Interviewer: The binder covers a mostly helical surface of the target, where greasy and aromatic side chains lie among acidic ones. The target is a DUF4145 domain-containing protein from Bacteroidota, possibly just one domain of it.

The target sequence is MENSNQKLLEKINFLLVKGQNITQNYLGERYERYAPRILFSEFKTGSLSFISNVFGTDSDYYRQFKAATKGSFYYDIESAIGILNAIKTEIESGWLISFKKLVEADVFCDFLEMAEYLLEEKYKDPAAVMIGSVLEEHLRSLCLENSIPIFDESKEKQIPKKASRLNDDLAKNGVYNKLIQKSVTSWLDLRNNAAHGKYEEYNIDQVKLMYQGVSQFLSK

The starting design, a 66-residue minibinder, is MRPEEIIERFEELLMRFEDKARLFREKSGDDGVKPLTEIMERFIKRFENKLETVEEIVRKEEERRN

The predicted pose of the binder on its target:
Amino acid sequence: MENSNQKLLEKINFLLVKGQNITQNYLGERYERYAPRILFSEFKTGSLSFISNVFGTDSDYYRQFKAATKGSFYYDIESAIGILNAIKTEIESGWLISFKKLVEADVFCDFLEMAEYLLEEKYKDPAAVMIGSVLEEHLRSLCLENSIPIFDESKEKQIPKKASRLNDDLAKNGVYNKLIQKSVTSWLDLRNNAAHGKYEEYNIDQVKLMYQGVSQFLSK
Amino acid sequence: MRPEEIIERFEELLMRFEDKARLFREKSGDDGVKPLTEIMERFIKRFENKLETVEEIVRKEEERRN
């Protein structure tokens, strides 16, 4: 098993270095020290982006970090660094990512087995939805493994990227080539037709090919 | 054709997902409960919602075939 924890540790350590740089460059007086504006902005934005990608914007880590960084005094920075250290310790355990992947693999396998059964019984439409759901979640997992954001920064909010955008970003970052990107696009289009009730836009043979292609894609 | 068998398999999948969530909580412990549990609970909830949608599509198709 490739240890994707190493990539997460590299990113969290980079953010901790930014935090340490703030603590070495405080402005103001000893007990009223505060972060330089540019350093604080880089640290806060980078850290929130990382936490949202790994844990989501609904996580306690994200909420706690955002609350800690409402201000930029030395004690705010110390609290923020403390949260990053807690996250680092959890990643260092090695179980966070490994166990998540095991559960995901079991769910994907179950969905694909059910999709195959539905296809055998000639239920193409629900099969397409199930296969497409696995595909989209796998794209999200690939983005996480490769440090590609799964949210857009829309002013003050984190907006989840659509699957088509995840696909484009993965290809742009070299995770897979343009031929694979076109295959994924085709599978996502079929899933969208099925999800929107446009059942006349595809046939069962196309869903069977999708099943085979997605299954092979997941095994790489 | 075995439509009741298809519904039984959906119920089995839902039970397996709940078992996975329960085992995940047990292995996470109190120290890891918040962040990891939230991620996996959202993941499982997304797939449970997908299963419900898929089940509705299957039931609709069964009505059409009858």

How does it sit?

Designer: Its two helices lie along a stretch running roughly from target W95 to E137. All structures and binding effects here are computed, not measured. Each round is compared with the reference, the best design so far.

Interviewer: Round one changes the binder's second helix with F47R, I57V, E61K and E62N. What happens?

Designer: Predicted affinity decreases sharply, and the binder cannot be placed reliably. In the reference, binder F47 rests against target V107, F108 and F111, while E62 hydrogen-bonds to target Y123. Putting a charge into that greasy patch is plausibly costly, but no change is tested alone.

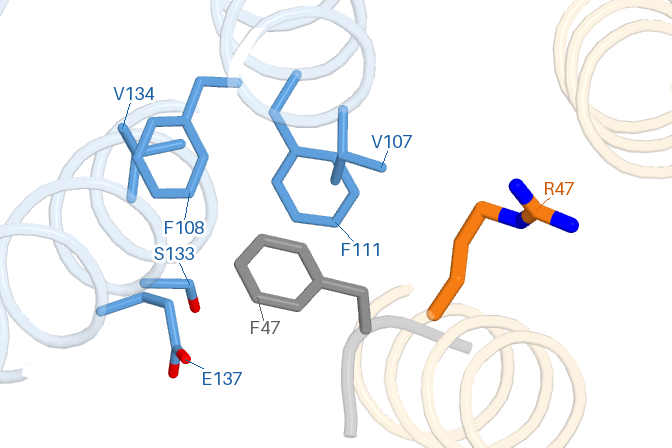
F47R, laid onto the earlier pose, near target V107, F108 and F111, with the old side chain gray, the new one orange and target residues blue. In every panel, a dashed line is a polar contact in that particular model; some don't hold up in repeat predictions, and the text doesn't count them.

Interviewer: What about R16W and F17A in the first helix, with I39V and F43H in the second?

Designer: This is expected to be a much weaker binder, with no dependable pose. The changes remove binder R16's salt bridge to target D110 and shrink or polarize hydrophobic contacts: F17 with target V107 and F111, I39 with F55 and K100, and F43 with V107 and F108. Any could contribute.

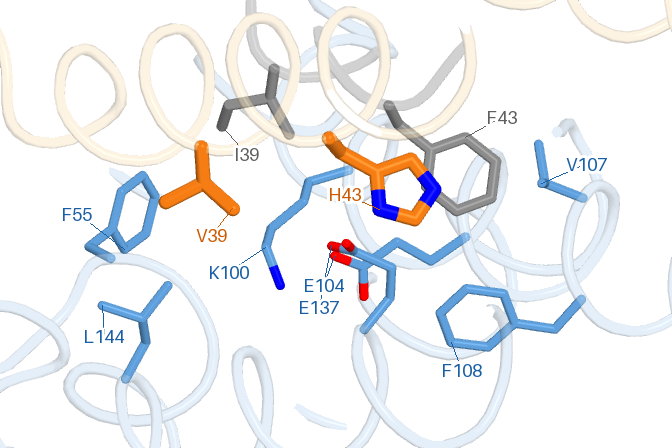
F43H and I39V with target F55, K100, V107 and F108.

Interviewer: And I57R alone?

Designer: It comes out behind in the prediction, and its placement is uncertain. Binder I57 touches target D125 and P126. Despite the nearby acid, a long charged side chain seems a poor substitute for compact contact with the proline.

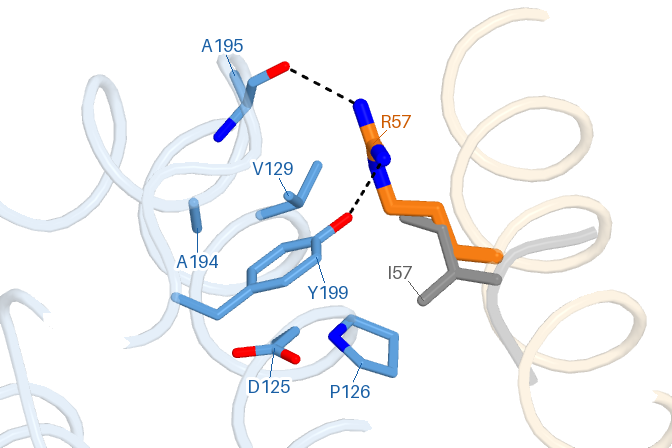
I57R with target D125, P126 and V129.

Interviewer: Round four pairs E5Q with L36R.

Designer: Predicted affinity is essentially unchanged, so the reference stays. Binder position 5 only grazes target Y117 either way. R36, in the second helix, keeps leucine's contacts with target W95 and L96 and adds a salt bridge to E90, without a net gain.

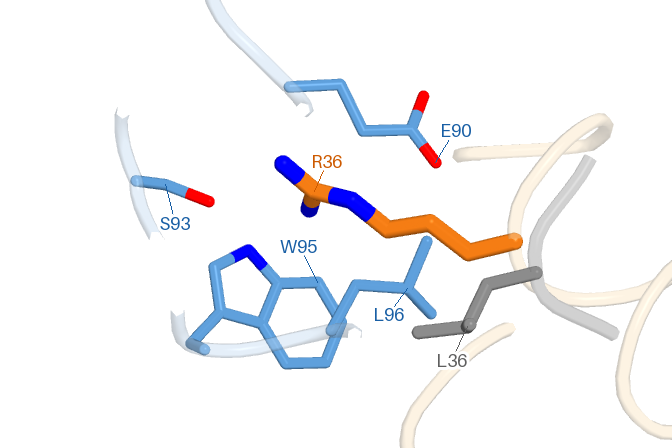
L36R with target E90, W95 and L96.

Interviewer: How do K27Y, I39S, F47Y and V54K fare?

Designer: The predicted effect is strongly negative, and no trustworthy pose emerges. Binder K27 lies against target F99 in the reference. The other changes add polarity at largely hydrophobic contacts, notably where binder V54 meets target P126, V129 and M130. That may explain the loss.

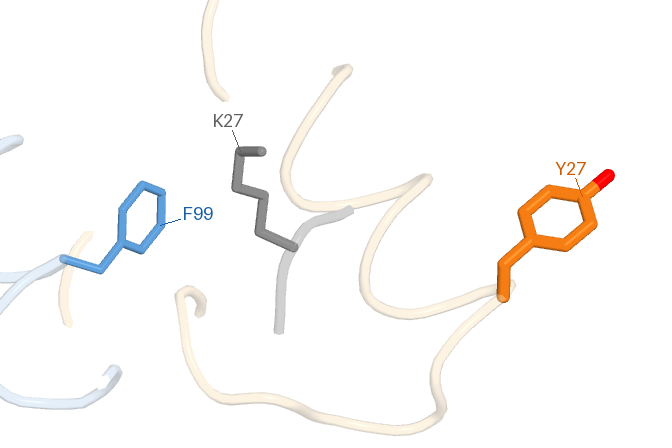
K27Y, laid onto the earlier pose, beside target F99.

Interviewer: Next come K20Y, L36E, V54A and V58L.

Designer: Together they are predicted to destabilize the complex, leaving its geometry in doubt. Binder K20 loses its charge pairing with target D110, an acid replaces the leucine beside target W95 and L96, and both valines near target P126 change size. Their effects cannot be separated.

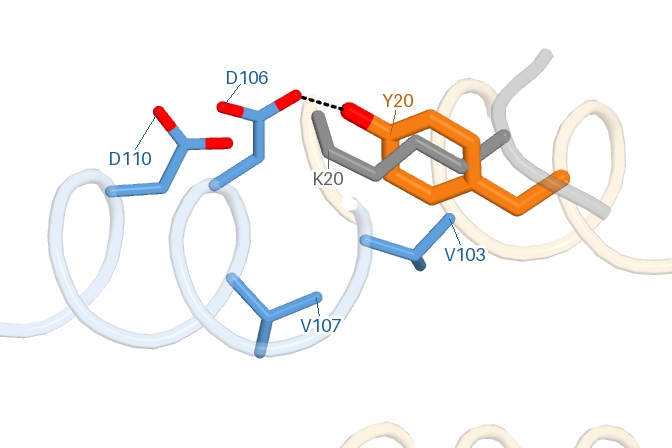
K20Y with target V103, D106, V107 and D110.

Interviewer: What does R16K do by itself?

Designer: Predicted affinity increases greatly, making this the new reference. Binder K16 keeps the salt bridge to target D110 and also nestles against that residue, while binder K20 loses contact with target D106. Such small shifts do not explain so large a gain.

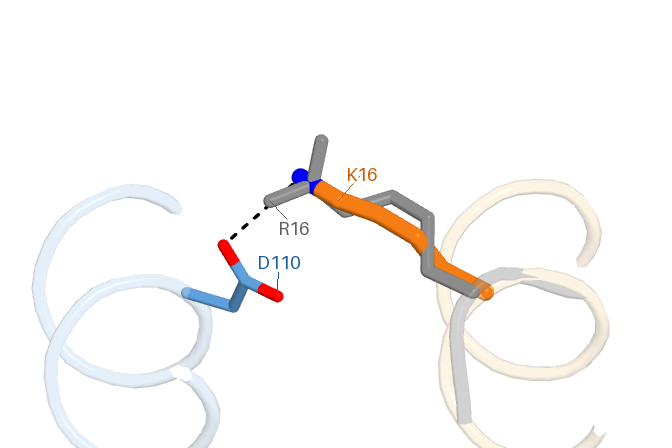
R16K beside target D110.

Interviewer: Round eight combines F47M and V54A.

Designer: The pair is predicted to stabilize the complex, and both carry forward. Binder M47 still meets target V107, F108 and F111, trading V134 for S133. A54 keeps target P126 and M130 but gives up V129. Elsewhere, binder F10 and L51 reach target M130, while K20 loses V103, V107 and its D110 salt bridge. A flexible methionine and a smaller neighbor may let the helices settle better, though neither change is isolated.

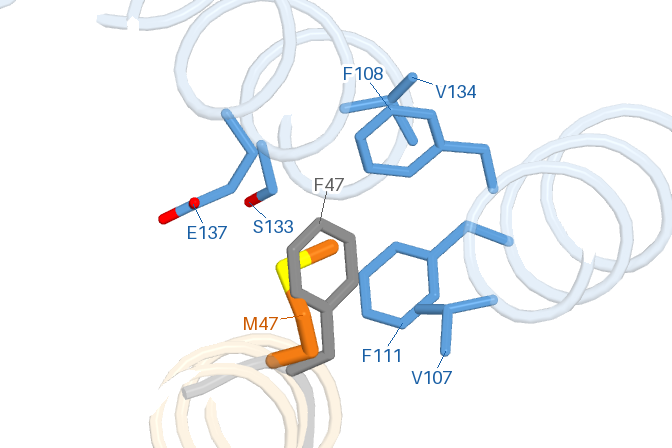
F47M with target V107, F108, F111, S133 and V134.

Interviewer: What follows from K16Y, F17A, R46Y and R65L?

Designer: The design falls far behind in the prediction, without a credible pose. It loses salt bridges from binder K16 to target D110 and from R46 to target E137, along with F17's ring against target V107 and F111. Binder R65 only brushes target Y123, so it seems a less likely cause.

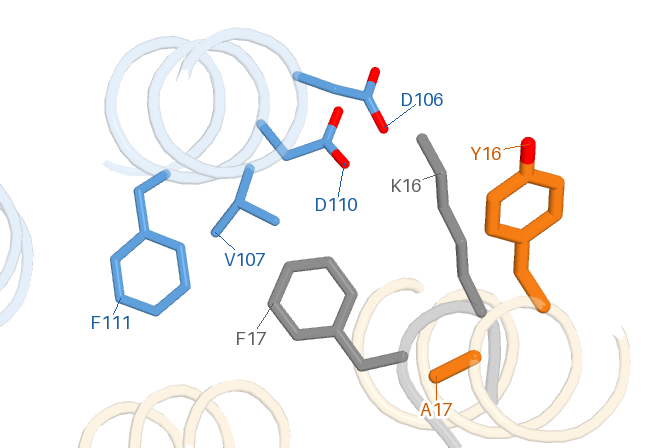
K16Y and F17A, laid onto the earlier pose, with target V107, D110 and F111.

Interviewer: And F10I, L36F, L51R and R65K?

Designer: A large decrease in affinity is predicted, and the binding arrangement is unresolved. In the reference, binder F10 contacts target M114, L118 and M130, L36 meets W95, L96 and F99, and L51 meets F111 and M130. Arginine at 51 looks especially unsuited to such nonpolar neighbors, but that is an inference.

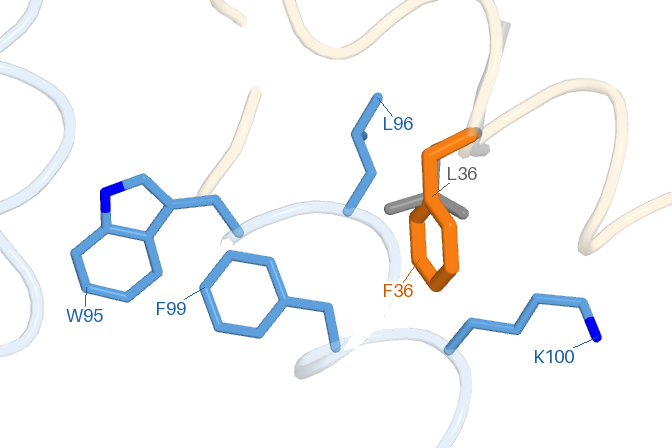
L36F with target W95, L96 and F99.

Interviewer: Round eleven has L13N and V58L.

Designer: The predicted effect is negative. Binder L13, in the first helix, lies against target D110 and M114, which asparagine scarcely reaches. L58 keeps target Y123 and P126 and adds L118, but binder F10 loses L118. Lost hydrophobic cover at 13 or crowding at 58 could be responsible.

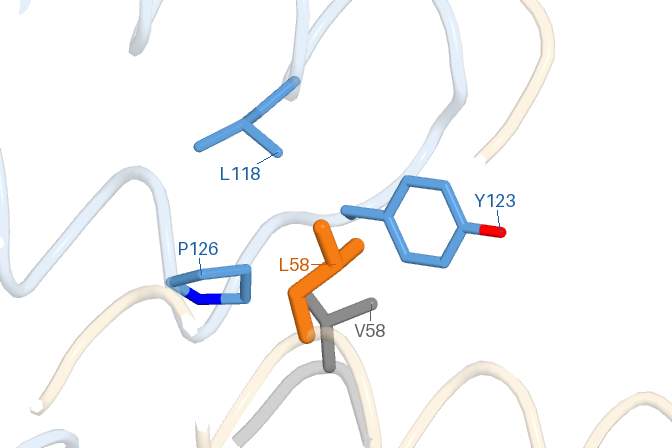
V58L with target L118, Y123 and P126.

Interviewer: What about I57A?

Designer: It is expected to be a weaker binder. Alanine still touches target D125 and P126, presumably covering less of them. Binder L51 loses target M130 and F17 loses D110, while K50 gains a salt bridge to target E136 but approaches the like-charged R191. Given the arginine result too, position 57 appears to favor a mid-sized hydrophobe.

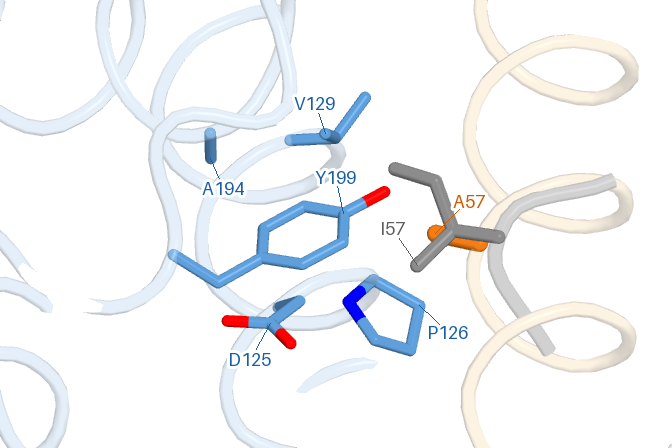
I57A with target D125, P126 and V129.

Interviewer: How about I6F and R9E, early in the first helix?

Designer: They are predicted to destabilize the complex severely, and the pose is unreliable. Binder I6 fits against target Y117, E121 and Y123, where a ring may be too bulky. R9 lies along target M114 and Y117, and glutamate would bring negative charge to an already acidic face.

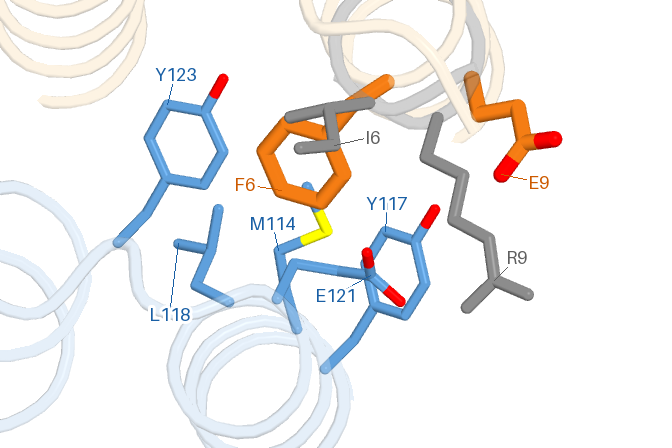
I6F and R9E, laid onto the earlier pose, with target M114, Y117, E121 and Y123.

Interviewer: What if K16R restores the original residue?

Designer: The predicted effect is neutral, and lysine stays. Either residue forms the salt bridge to target D110. Lysine's earlier advantage does not recur with M47 and A54 present, so it may depend on the rest of the design.

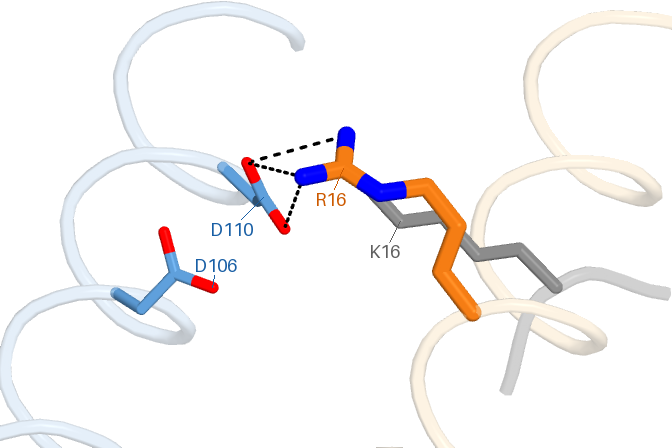
K16R with target D106 and D110.

Interviewer: Round fifteen brings K20Y, K27Y, T37A and E61Q.

Designer: Predicted affinity increases, and all four are kept. Binder Y20 replaces a salt bridge to target D106 with a hydrogen bond and lays its ring against V103 and V107. Y27 reaches target W95, where lysine had no steady contact, and A37 just skims L96. Q61 gives up contact with target Y123 but hydrogen-bonds to D125, probably relieving repulsion between acids. The credit is shared. Both tyrosines appeared in earlier losing sets, so a set's result need not apply to each member.

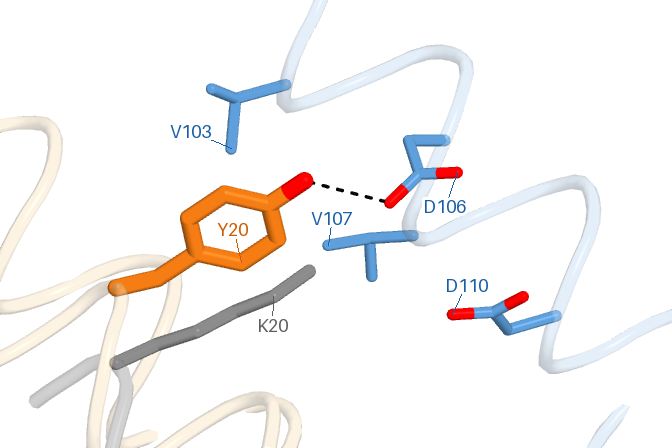
K20Y with target V103, D106, V107 and D110.

Interviewer: Which design is best overall?

Designer: That one, carrying R16K, K20Y, K27Y, T37A, F47M, V54A and E61Q. It comes out far ahead of the start in the prediction, with a confidently modelled interface.

Its sequence is MRPEEIIERFEELLMKFEDYARLFREYSGDDGVKPLAEIMERFIKRMENKLETAEEIVRKQEERRN

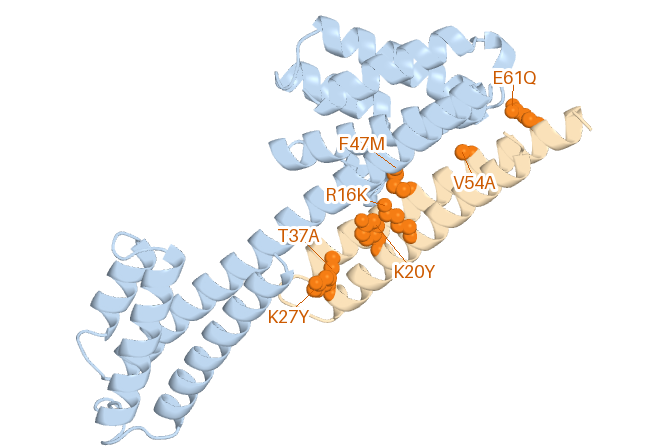
The final complex, with the target pale blue, the binder pale orange and side chains that differ from the start as orange spheres.

Interviewer: So what does this target want from a binder?

Designer: The predictions favor a hydrophobic core: binder F17, F43, M47 and L51 over target V107, F108 and F111, with F10 and L13 around target M114. Near target P126, they favor a mid-sized hydrophobe at binder 57 and accept alanine at 54. Around the core, they favor positive residues at binder 16 and 46 facing target D110 and E137. The best design also has tyrosines at 20 and 27, toward target V103 and W95, and a neutral hydrogen-bonding residue at 61 beside target D125.

They argue against arginine or alanine at binder 57. More tentatively, since these changes come in groups, they argue against putting charges in the core, shrinking F17 or making L13 polar.